The surface this nanobody covers runs across several strands of its target, a SnoaL-like domain-containing protein from Bacteroidota, and takes in one side of a helix, nearby loops and the C-terminal tail. All structures here are computed rather than measured, so every effect on binding is a prediction.

Target sequence: MTNDKFRIVFEKYLDAFAKESPAEQEQLLNSSVAEDVIFTNPGVDGRGRSSLLAHATGFQKKFPGGYFRVNWFRQQHGQLLSEWTQYDQQGQALFTAHSYGRLNEDGLLIHLAGFWADGAV

Starting nanobody: QVQLVESGGGLVQAGGSLRLSCAASGFTDSNAVIAWYRQAPGKEREWVAAIEGYRGRPRYADSVKGRFTISRDNAKNTVYLQMNSLKPEDTAVYYCNVNLPGIYFGIYKYWGQGTQVTVSA

Co-folded model of the target and the binder:
């Protein structure tokens, strides 16, 4: 049996993107990320939980019913590395990418970085 | 630029087999989801099978599960669809598809020209 509370927190963060209600998204982010979280990916260099909530709300507007699933997860010294796949509402896989995360002593994500190549090559 | 070239289609009797190939280039395949779709005359294009990311997790539509096998040769950057126990209802143009991520929730969808599969009774 594996105790994986870092994975649970990371999955709450991902699940926030899957909720249609901004109130549900906010509730999940409040229990997974710090107020001053830094989050980056190829298109975003942002800071703050409220900015991340806006990002999650934008995801649901673009991909109603879309969601993420973790393929694998590693953790060490308050840091995580994960591979995940984005799915559409019909459950079709769209793409696979990777995330780094760092948690504070309270078990909240303080830094999130997503990595993928821009497909416009 | 992204290029997808299908080959291996043809005419085959019911119960027979064909192997389709999709030669892919012009993108980073660690984030790609490569899939096969098919379109029969008078029908909408339907998903058949997909292989996710570099390590290659296969998925199948129920109508082909157990009969079709998707695989990837990373050295050749080629995806295969082995089609066994073919039925007349498998007759269609088969298309290779890749989905690549972009910025701001962009998804770039690329399609090959298609290869005809005809299954005679």
């Amino acid at each position: 049996m594996t105790n994986d509370k870092f994975r649970i927190v990371f999955e709450k963060y991902l699940d926030a993107f899957a909720k249609e209600s901004p109130a549900e998204q906010e509730q999940l982010l409040n229990s997974s990320v710090a107020e001053d979280v830094i989050f980056t990916n190829p298109g975003v260099d942002g800071r703050g939980r409220s900015s991340l909530l806006a990002h999650a709300t934008g995801f649901q507007k673009k991909f109603p019913g879309g969601y993420f699933r973790v393929n694998w997860f590693r953790q060490q010294h308050g840091q995580l590395l994960s591979e995940w796949t984005q799915y559409d509402q019909q459950g079709q896989a769209l793409f696979t990418a990777h995330s780094y995360g760092r948690l504070n002593e309270d078990g909240l994500l303080i830094h999130l970085a997503g990595f993928w190549a821009d497909g416009a090559v | 630029q992204v290029q997808l070239v299908e080959s291996g289609g043809g005419l085959v009797q019911a119960g027979g087999s064909l192997r389709l190939s999709c030669a892919a280039s012009g993108f980073t395949d660690s984030n790609a989801v490569i899939a096969w779709y098919r379109q029969a005359p008078g029908k909408e294009r339907e998903w058949v099978a997909a292989i996710e990311g570099y390590r290659g997790r296969p998925r199948y539509a129920d109508s082909v599960k157990g009969r079709f096998t998707i695989s990837r040769d990373n050295a050749k950057n080629t995806v295969y669809l082995q089609m066994n126990s073919l039925k007349p209802e498998d007759t269609a143009v088969y298309y290779c598809n890749v989905n690549l991520p972009g910025i701001y929730f962009g998804i770039y969808k690329y399609w090959g020209q298609g290869t005809q599969v005809t299954v005679s009774a």

Residues are numbered sequentially along each chain, not by an antibody scheme. Each round makes one or more swaps in the parent, the best nanobody so far, and is compared with it.

## Round 1: Arg59Pro

Given Arg59Pro, the model would expect weaker binding. In the parent, Arg59 of CDR2 hydrogen bonds to the backbone of target Gly91. Proline cannot donate that bond and also restricts the backbone, and either could matter. The variant has no reliable placement on the target, so its contacts cannot be read. The starting nanobody remains the parent.

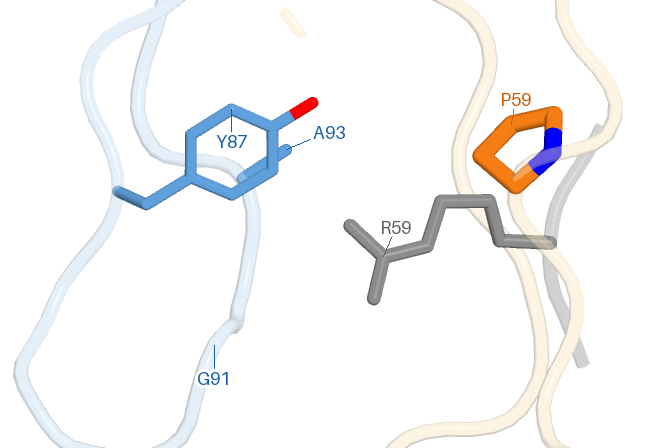
Arg59Pro near target Tyr87, Gly91 and Ala93, with the old side chain in gray, the new one in orange and target residues in blue. Dashes in these pictures mark polar contacts in a single prediction; a bond that most other predictions lack is treated as absent in the text.

## Round 2: Pro101Val

The Pro101Val variant is predicted to bind the target less well than the parent. Pro101, in CDR3, rests against target Phe95 and Trp116 and forms a backbone-to-backbone hydrogen bond with Gly119. Valine is similarly small and nonpolar, but lacks the ring that may hold this loop in shape. The model cannot settle on a bound arrangement, and proline stays.

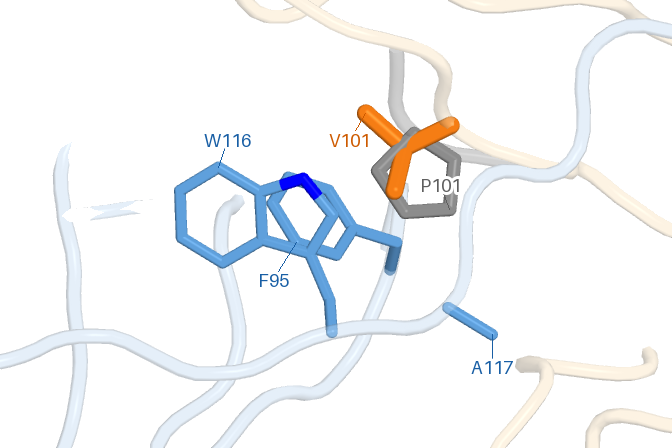
Pro101Val beside target Phe95, Trp116 and Ala117.

## Round 3: Asn99Tyr

In binding terms, Asn99Tyr comes out impaired in the model. Asn99 of CDR3 lies against target Leu94. An aromatic ring could in principle suit a leucine neighbor, but tyrosine may be too bulky here. With the variant's position uncertain, crowding is only a guess. The swap is dropped.

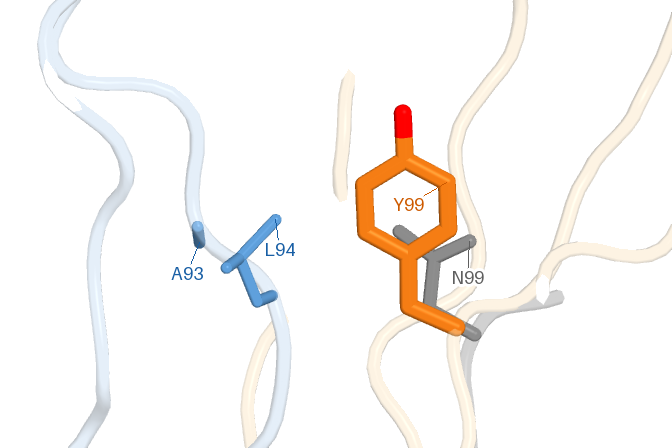
Asn99Tyr beside target Ala93 and Leu94.

## Round 4: Asn31Met and Phe105Gly

With Asn31Met and Phe105Gly together, expected binding is diminished. Asn31 of CDR1 pairs its backbone with target Thr96, hydrogen bonds to the backbones of Thr96 and Ala117, and leans on Trp116. Phe105 of CDR3 lies against target His55, Gly58, Phe59 and Lys62 in the helix, and Phe63 just beyond it.

Methionine lacks asparagine's hydrogen-bonding amide, and glycine leaves nothing in place of the ring. No dependable complex emerges, and this round cannot divide the loss between the swaps. Neither is kept.

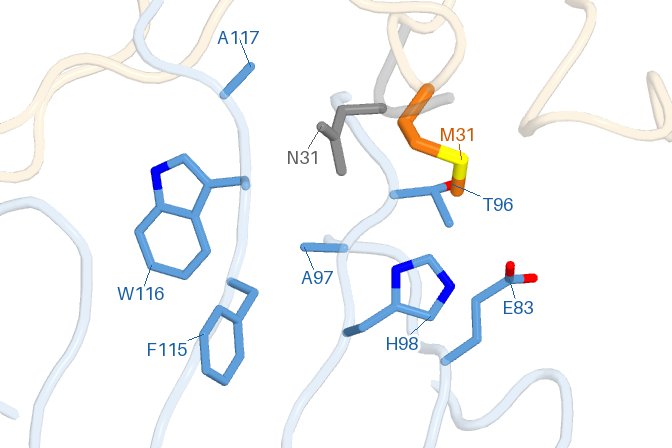
Asn31Met among target residues including Thr96, Trp116 and Ala117.

## Round 5: Phe27Tyr and Pro101Asn

Carrying Phe27Tyr and Pro101Asn, the nanobody is modeled as a worse binder than its parent. Phe27 of CDR1 has no consistent contact with the target, while the second swap puts a polar amide where proline meets target Phe95 and Trp116. The variant's placement is unresolved. Round 2 makes the loss of proline the likelier cause, though Phe27Tyr is not tested alone. The parent stands.

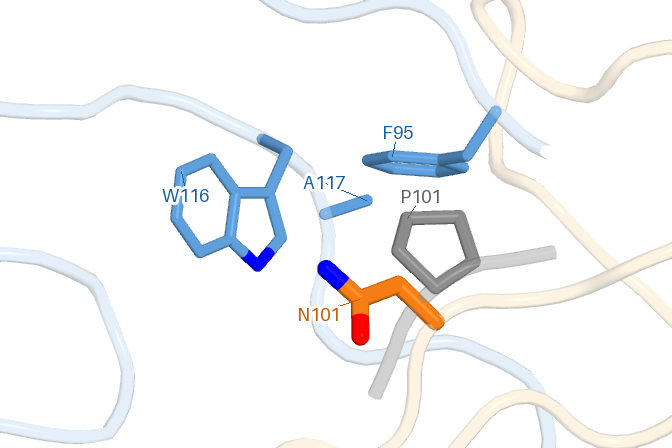
Pro101Asn beside target Phe95, Trp116 and Ala117.

## Round 6: Tyr108Lys

For Tyr108Lys, predicted binding is impaired. Tyr108 of CDR3 covers Gly119 and Ala120 in the target's tail. Such small residues leave the backbone exposed, and a flat ring plausibly fits against it better than a flexible, charged lysine does. The model finds no convincing way to dock the variant, and tyrosine is retained.

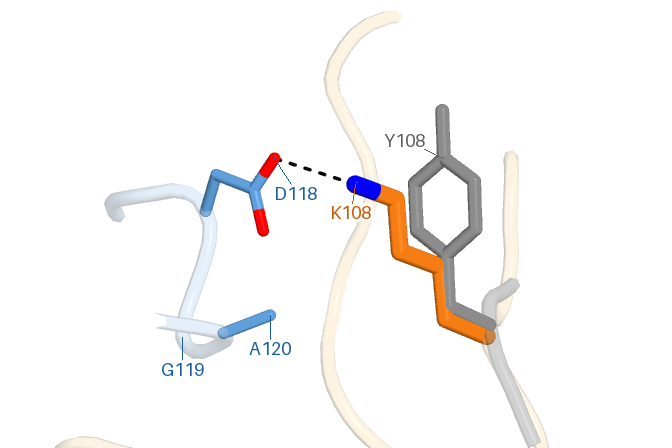
Tyr108Lys beside target Asp118, Gly119 and Ala120.

## Round 7: Gly102Phe

Given Gly102Phe, the model expects binding to weaken. Gly102 of CDR3 hydrogen bonds through its backbone to target Trp116. Glycine allows a close approach and backbone angles that other residues resist, so adding a side chain may disturb the loop. There is no trustworthy bound structure to check this against, and the swap is set aside.

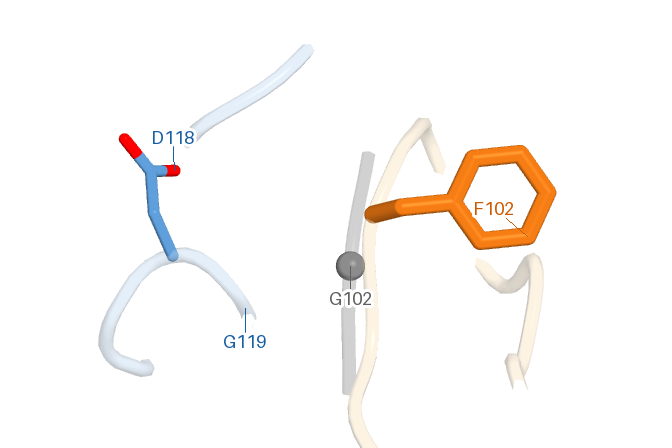
Gly102Phe near target Asp118 and Gly119.

## Round 8: Gly106Asn

The Gly106Asn variant is predicted to be a far better binder than the parent. Gly106 of CDR3 makes no lasting contact, and asparagine only grazes target Lys62. Meanwhile, nanobody Tyr110 loses its hydrogen bond to the backbone of target Gly119.

These contacts do not explain so large a gain. One possibility is that asparagine steadies the loop between Phe105 and Ile107, both of which meet target Phe63. This variant becomes the parent.

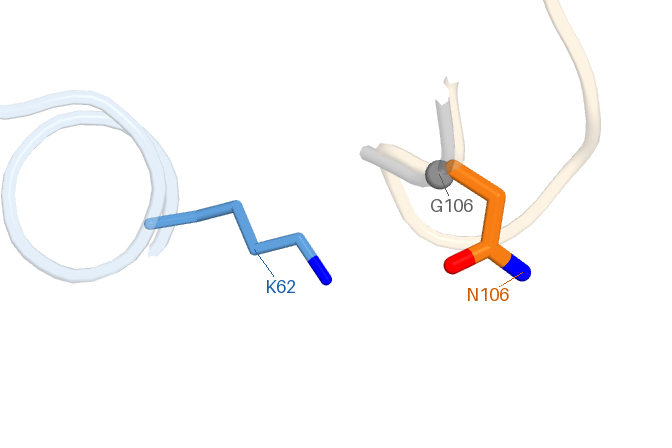
Gly106Asn near target Lys62.

## Round 9: Arg57Ser and Tyr108Ser

With Arg57Ser and Tyr108Ser, modeled binding is severely impaired. In the current parent, Arg57 of CDR2 hydrogen bonds to target Asn71, and Tyr108 covers Gly119 and Ala120. Neither serine stays in touch with the target, presumably being too short. Nanobody Pro101 also loses its backbone bond to Gly119, which suggests a looser hold on the tail. The cost of each swap cannot be separated, and both are discarded.

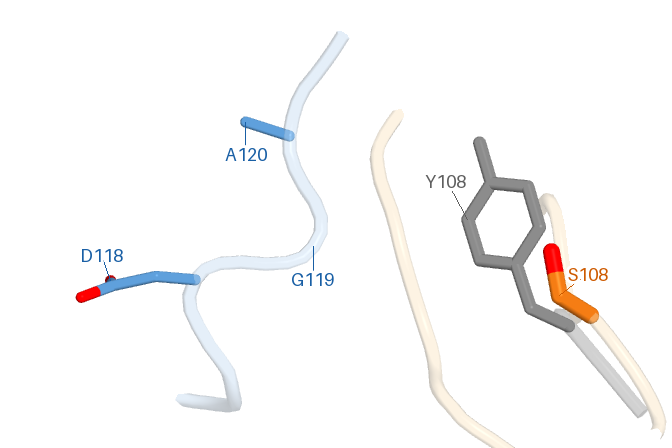
Tyr108Ser beside target Asp118, Gly119 and Ala120.

## Round 10: Ile103Arg

Given Ile103Arg, the model would expect much weaker binding. Ile103 of CDR3 sits against the target loop at Pro42 and Gly43. The swap trades a compact, nonpolar side chain for a long, charged one. The variant cannot be placed with confidence, so the contacts offer no explanation, and they do not show that arginine is unable to fit. Isoleucine stays.

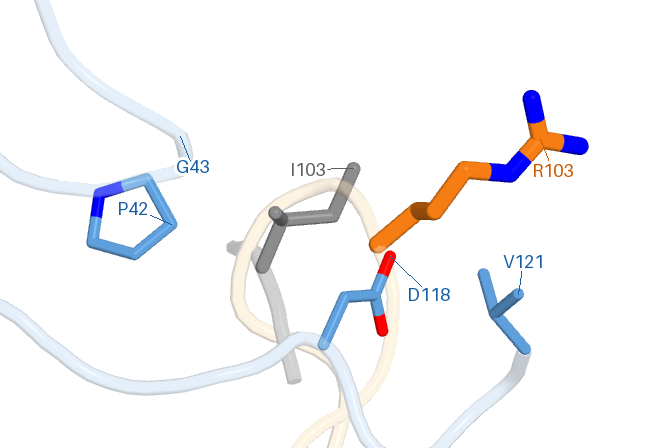
Ile103Arg overlaid on the parent's pose, with target Pro42, Gly43, Asp118 and Val121.

## Round 11: Arg59Leu and Tyr108Ile

The variant with Arg59Leu and Tyr108Ile is computed to be a far worse binder than the parent. Arg59 now hydrogen bonds to target Tyr87, which a leucine side chain cannot do. Isoleucine keeps position 108 hydrophobic but gives up the flat ring over target Gly119 and Ala120. No bound arrangement is well supported. Rounds 1 and 6 show that both positions are sensitive, so either swap could be responsible. Neither goes forward.

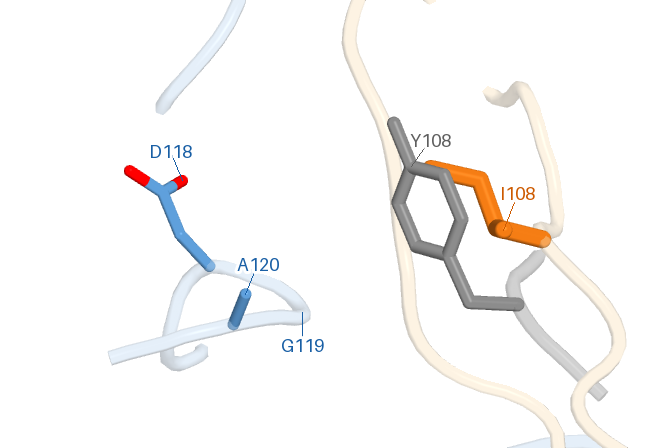
Tyr108Ile beside target Asp118, Gly119 and Ala120.

## Round 12: Glu52Phe

For Glu52Phe, predicted binding is improved. Glu52 of CDR2 hydrogen bonds to target Thr85 and Tyr87, whereas phenylalanine lies across Thr85, Ala93 and Thr96. The methyl groups of these residues offer a nonpolar surface, and covering it with a ring may be worth more than bonds that require partly burying a charge.

Elsewhere, nanobody Ser30 gains a backbone hydrogen bond to target Thr96, Arg57 settles against Asn71, and Tyr110 recovers its bond to the Gly119 backbone. The new parent carries Glu52Phe and Gly106Asn.

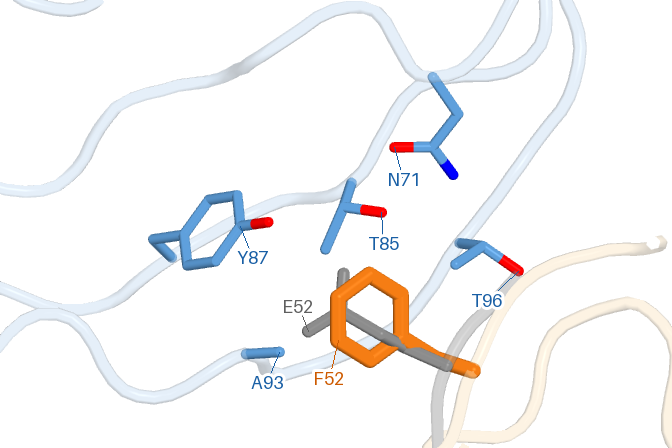
Glu52Phe among target Asn71, Thr85, Tyr87, Ala93 and Thr96.

## Round 13: Phe105Gly

With Phe105Gly alone, expected binding is greatly diminished. The swap removes the ring that meets target His55, Gly58, Phe59, Lys62 and Phe63, and the model no longer finds a reliable complex. Phe105 appears to be an anchor, filling the space over Gly58 among aromatic neighbors. Its removal could account for round 4, which leaves the effect of Asn31Met unknown. The parent is unchanged.

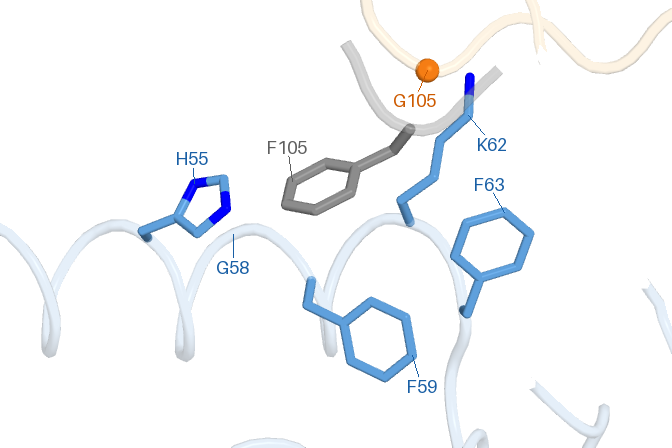
Phe105Gly overlaid on the parent's pose, with target His55, Gly58, Phe59, Lys62 and Phe63.

## Round 14: Ile103Arg

On the current parent, the Ile103Arg variant is predicted to bind about as well as the parent does. Arginine keeps isoleucine's contacts with target Pro42 and Gly43, hydrogen bonds to the Pro42 backbone and reaches Asp118. However, nanobody framework residue Trp47 loses its hydrogen bond to target Gln92.

Only Glu52Phe separates this variant from that of round 10, so tolerance for arginine seems to depend on the rest of the interface. With no clear gain, the swap is not adopted.

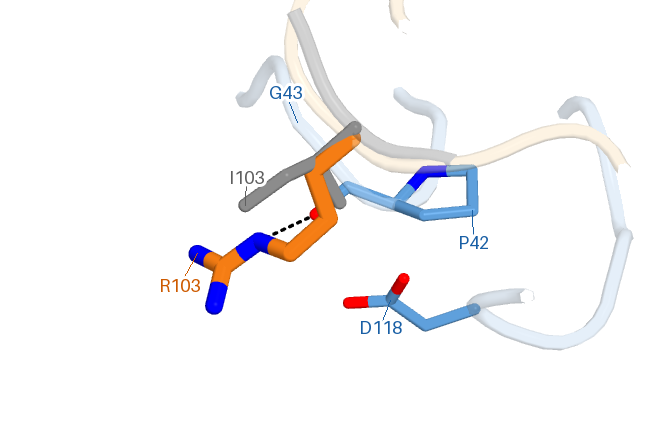
Ile103Arg beside target Pro42, Gly43 and Asp118.

## Round 15: Gly102Ser

In the model, Gly102Ser impairs binding. Serine preserves the backbone hydrogen bond to target Trp116, but other contacts shift. Nanobody Asn99 gains a bond to the backbone of target Ala93, and Ile103 trades Gly43 for Asp118. Both Ser30 and Phe52 lose their hold on target Thr96. Together with round 7, this suggests that even a small side chain at position 102 upsets the fit. Glycine is kept.

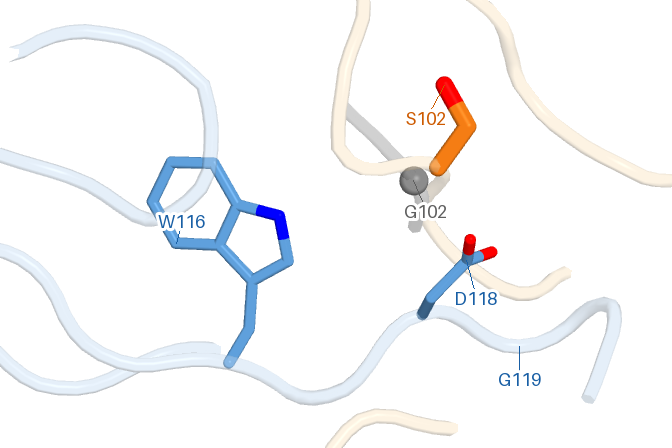
Gly102Ser near target Trp116, Asp118 and Gly119.

## Round 16: Gly26Thr

Given Gly26Thr, the model would expect stronger binding. Gly26 of CDR1 only brushes the target's last residue, Val121, and threonine has no persistent contact at all. Nanobody Asn99 also loses touch with target Leu94. The contacts leave the gain unexplained, although a less flexible CDR1 is a possible cause. Gly26Thr joins the parent.

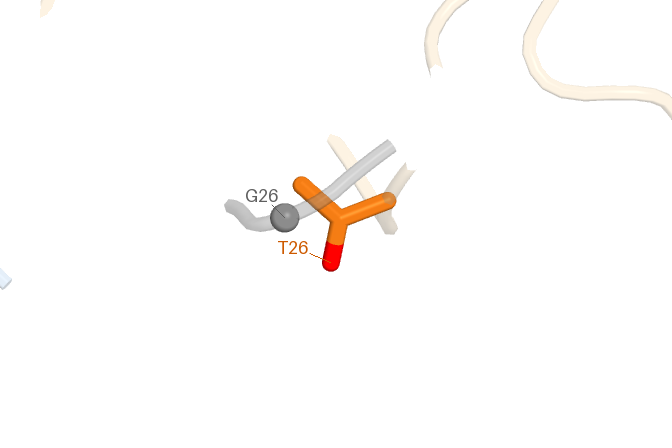
Gly26Thr, with no target residue close enough to be drawn.

## Round 17: Pro101Val

Made on this parent, the Pro101Val variant is a worse predicted binder. Valine reproduces proline's contacts with target Phe95 and Trp116, along with the backbone bond to Gly119. The differences lie further along CDR3. Ile103 exchanges its packing against target Gly43 for a backbone bond to it and touches Asp118, while the Tyr104 backbone bonds to Lys62. Phe105 slips away from His55 and Gly58.

Proline may therefore matter by shaping the loop that positions Phe105, a reading that also fits rounds 2 and 5. It stays in place.

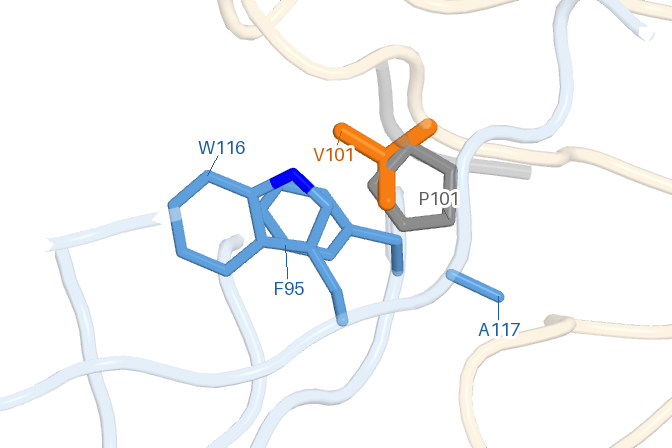
Pro101Val next to target Phe95, Trp116 and Ala117.

## Round 18: Tyr54Ser and Arg57Leu

With Tyr54Ser and Arg57Leu, both in CDR2, computed binding is improved. Tyr54 bonds to target Glu83 only through its backbone. Serine keeps that bond and adds side-chain hydrogen bonds to Trp72 and Glu83. Leucine rests against target Asn71 as arginine did, and nanobody Arg55 gains contact with Trp72.

A short hydroxyl side chain may let the loop sit closer to these strands, while leucine supplies bulk without charge. Neither swap is tested alone, so the gain belongs to the pair, and both are kept.

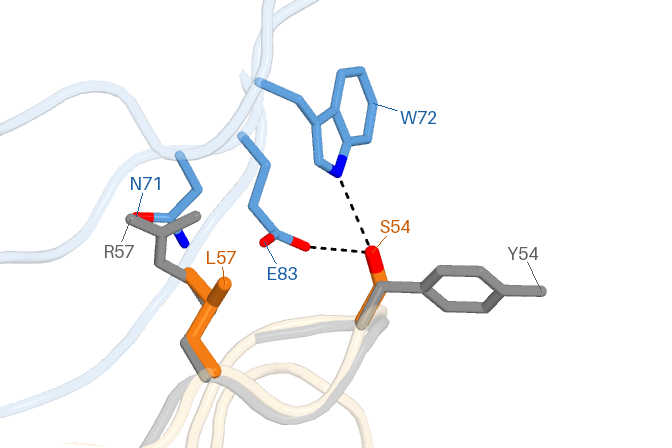
Tyr54Ser and Arg57Leu beside target Asn71, Trp72 and Glu83.

## The resulting nanobody

The best design overall carries Gly26Thr, Glu52Phe, Tyr54Ser, Arg57Leu and Gly106Asn. It is predicted to bind far better than the starting nanobody, and its interface is modeled with confidence.

Final sequence: QVQLVESGGGLVQAGGSLRLSCAASTFTDSNAVIAWYRQAPGKEREWVAAIFGSRGLPRYADSVKGRFTISRDNAKNTVYLQMNSLKPEDTAVYYCNVNLPGIYFNIYKYWGQGTQVTVSA

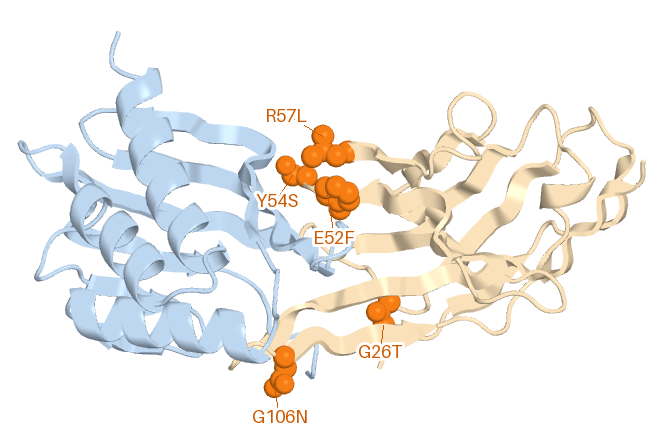
The whole final complex, with the target in pale blue, the nanobody in pale orange and side chains that differ from the start as orange spheres.

## What this target wants

The predictions favor a CDR3 that keeps its shape while spanning the target's helix and tail. That means Phe105 against the patch from target His55 to Phe63, Pro101 against Phe95 and Trp116, a side-chain-free Gly102, and the Tyr108 ring over Gly119 and Ala120. Asn106 and, in CDR1, Thr26 are also favored, though direct contacts explain neither.

On the strands, the predictions favor an aromatic residue over an acidic one at nanobody position 52, facing target Thr85, Ala93 and Thr96. They also favor a small polar Ser54 by Trp72 and Glu83, paired with a nonpolar Leu57 by Asn71. Asn31 hydrogen bonds to target Thr96 and Ala117, and Val33 covers Ala93 to Phe95, but neither is tested alone. Nanobody Arg55 ends up near the like-charged target Arg74, a possible liability that is also untested.

The models argue against removing the rings at nanobody positions 101, 105 and 108, enlarging Gly102, or placing tyrosine at 99 or proline at 59. At position 103, isoleucine is the safer choice, since arginine is neutral at best. Added hydrogen bonds are not enough to improve predicted binding, and the variants that gain them while loosening Phe52 or Phe105 fare worse.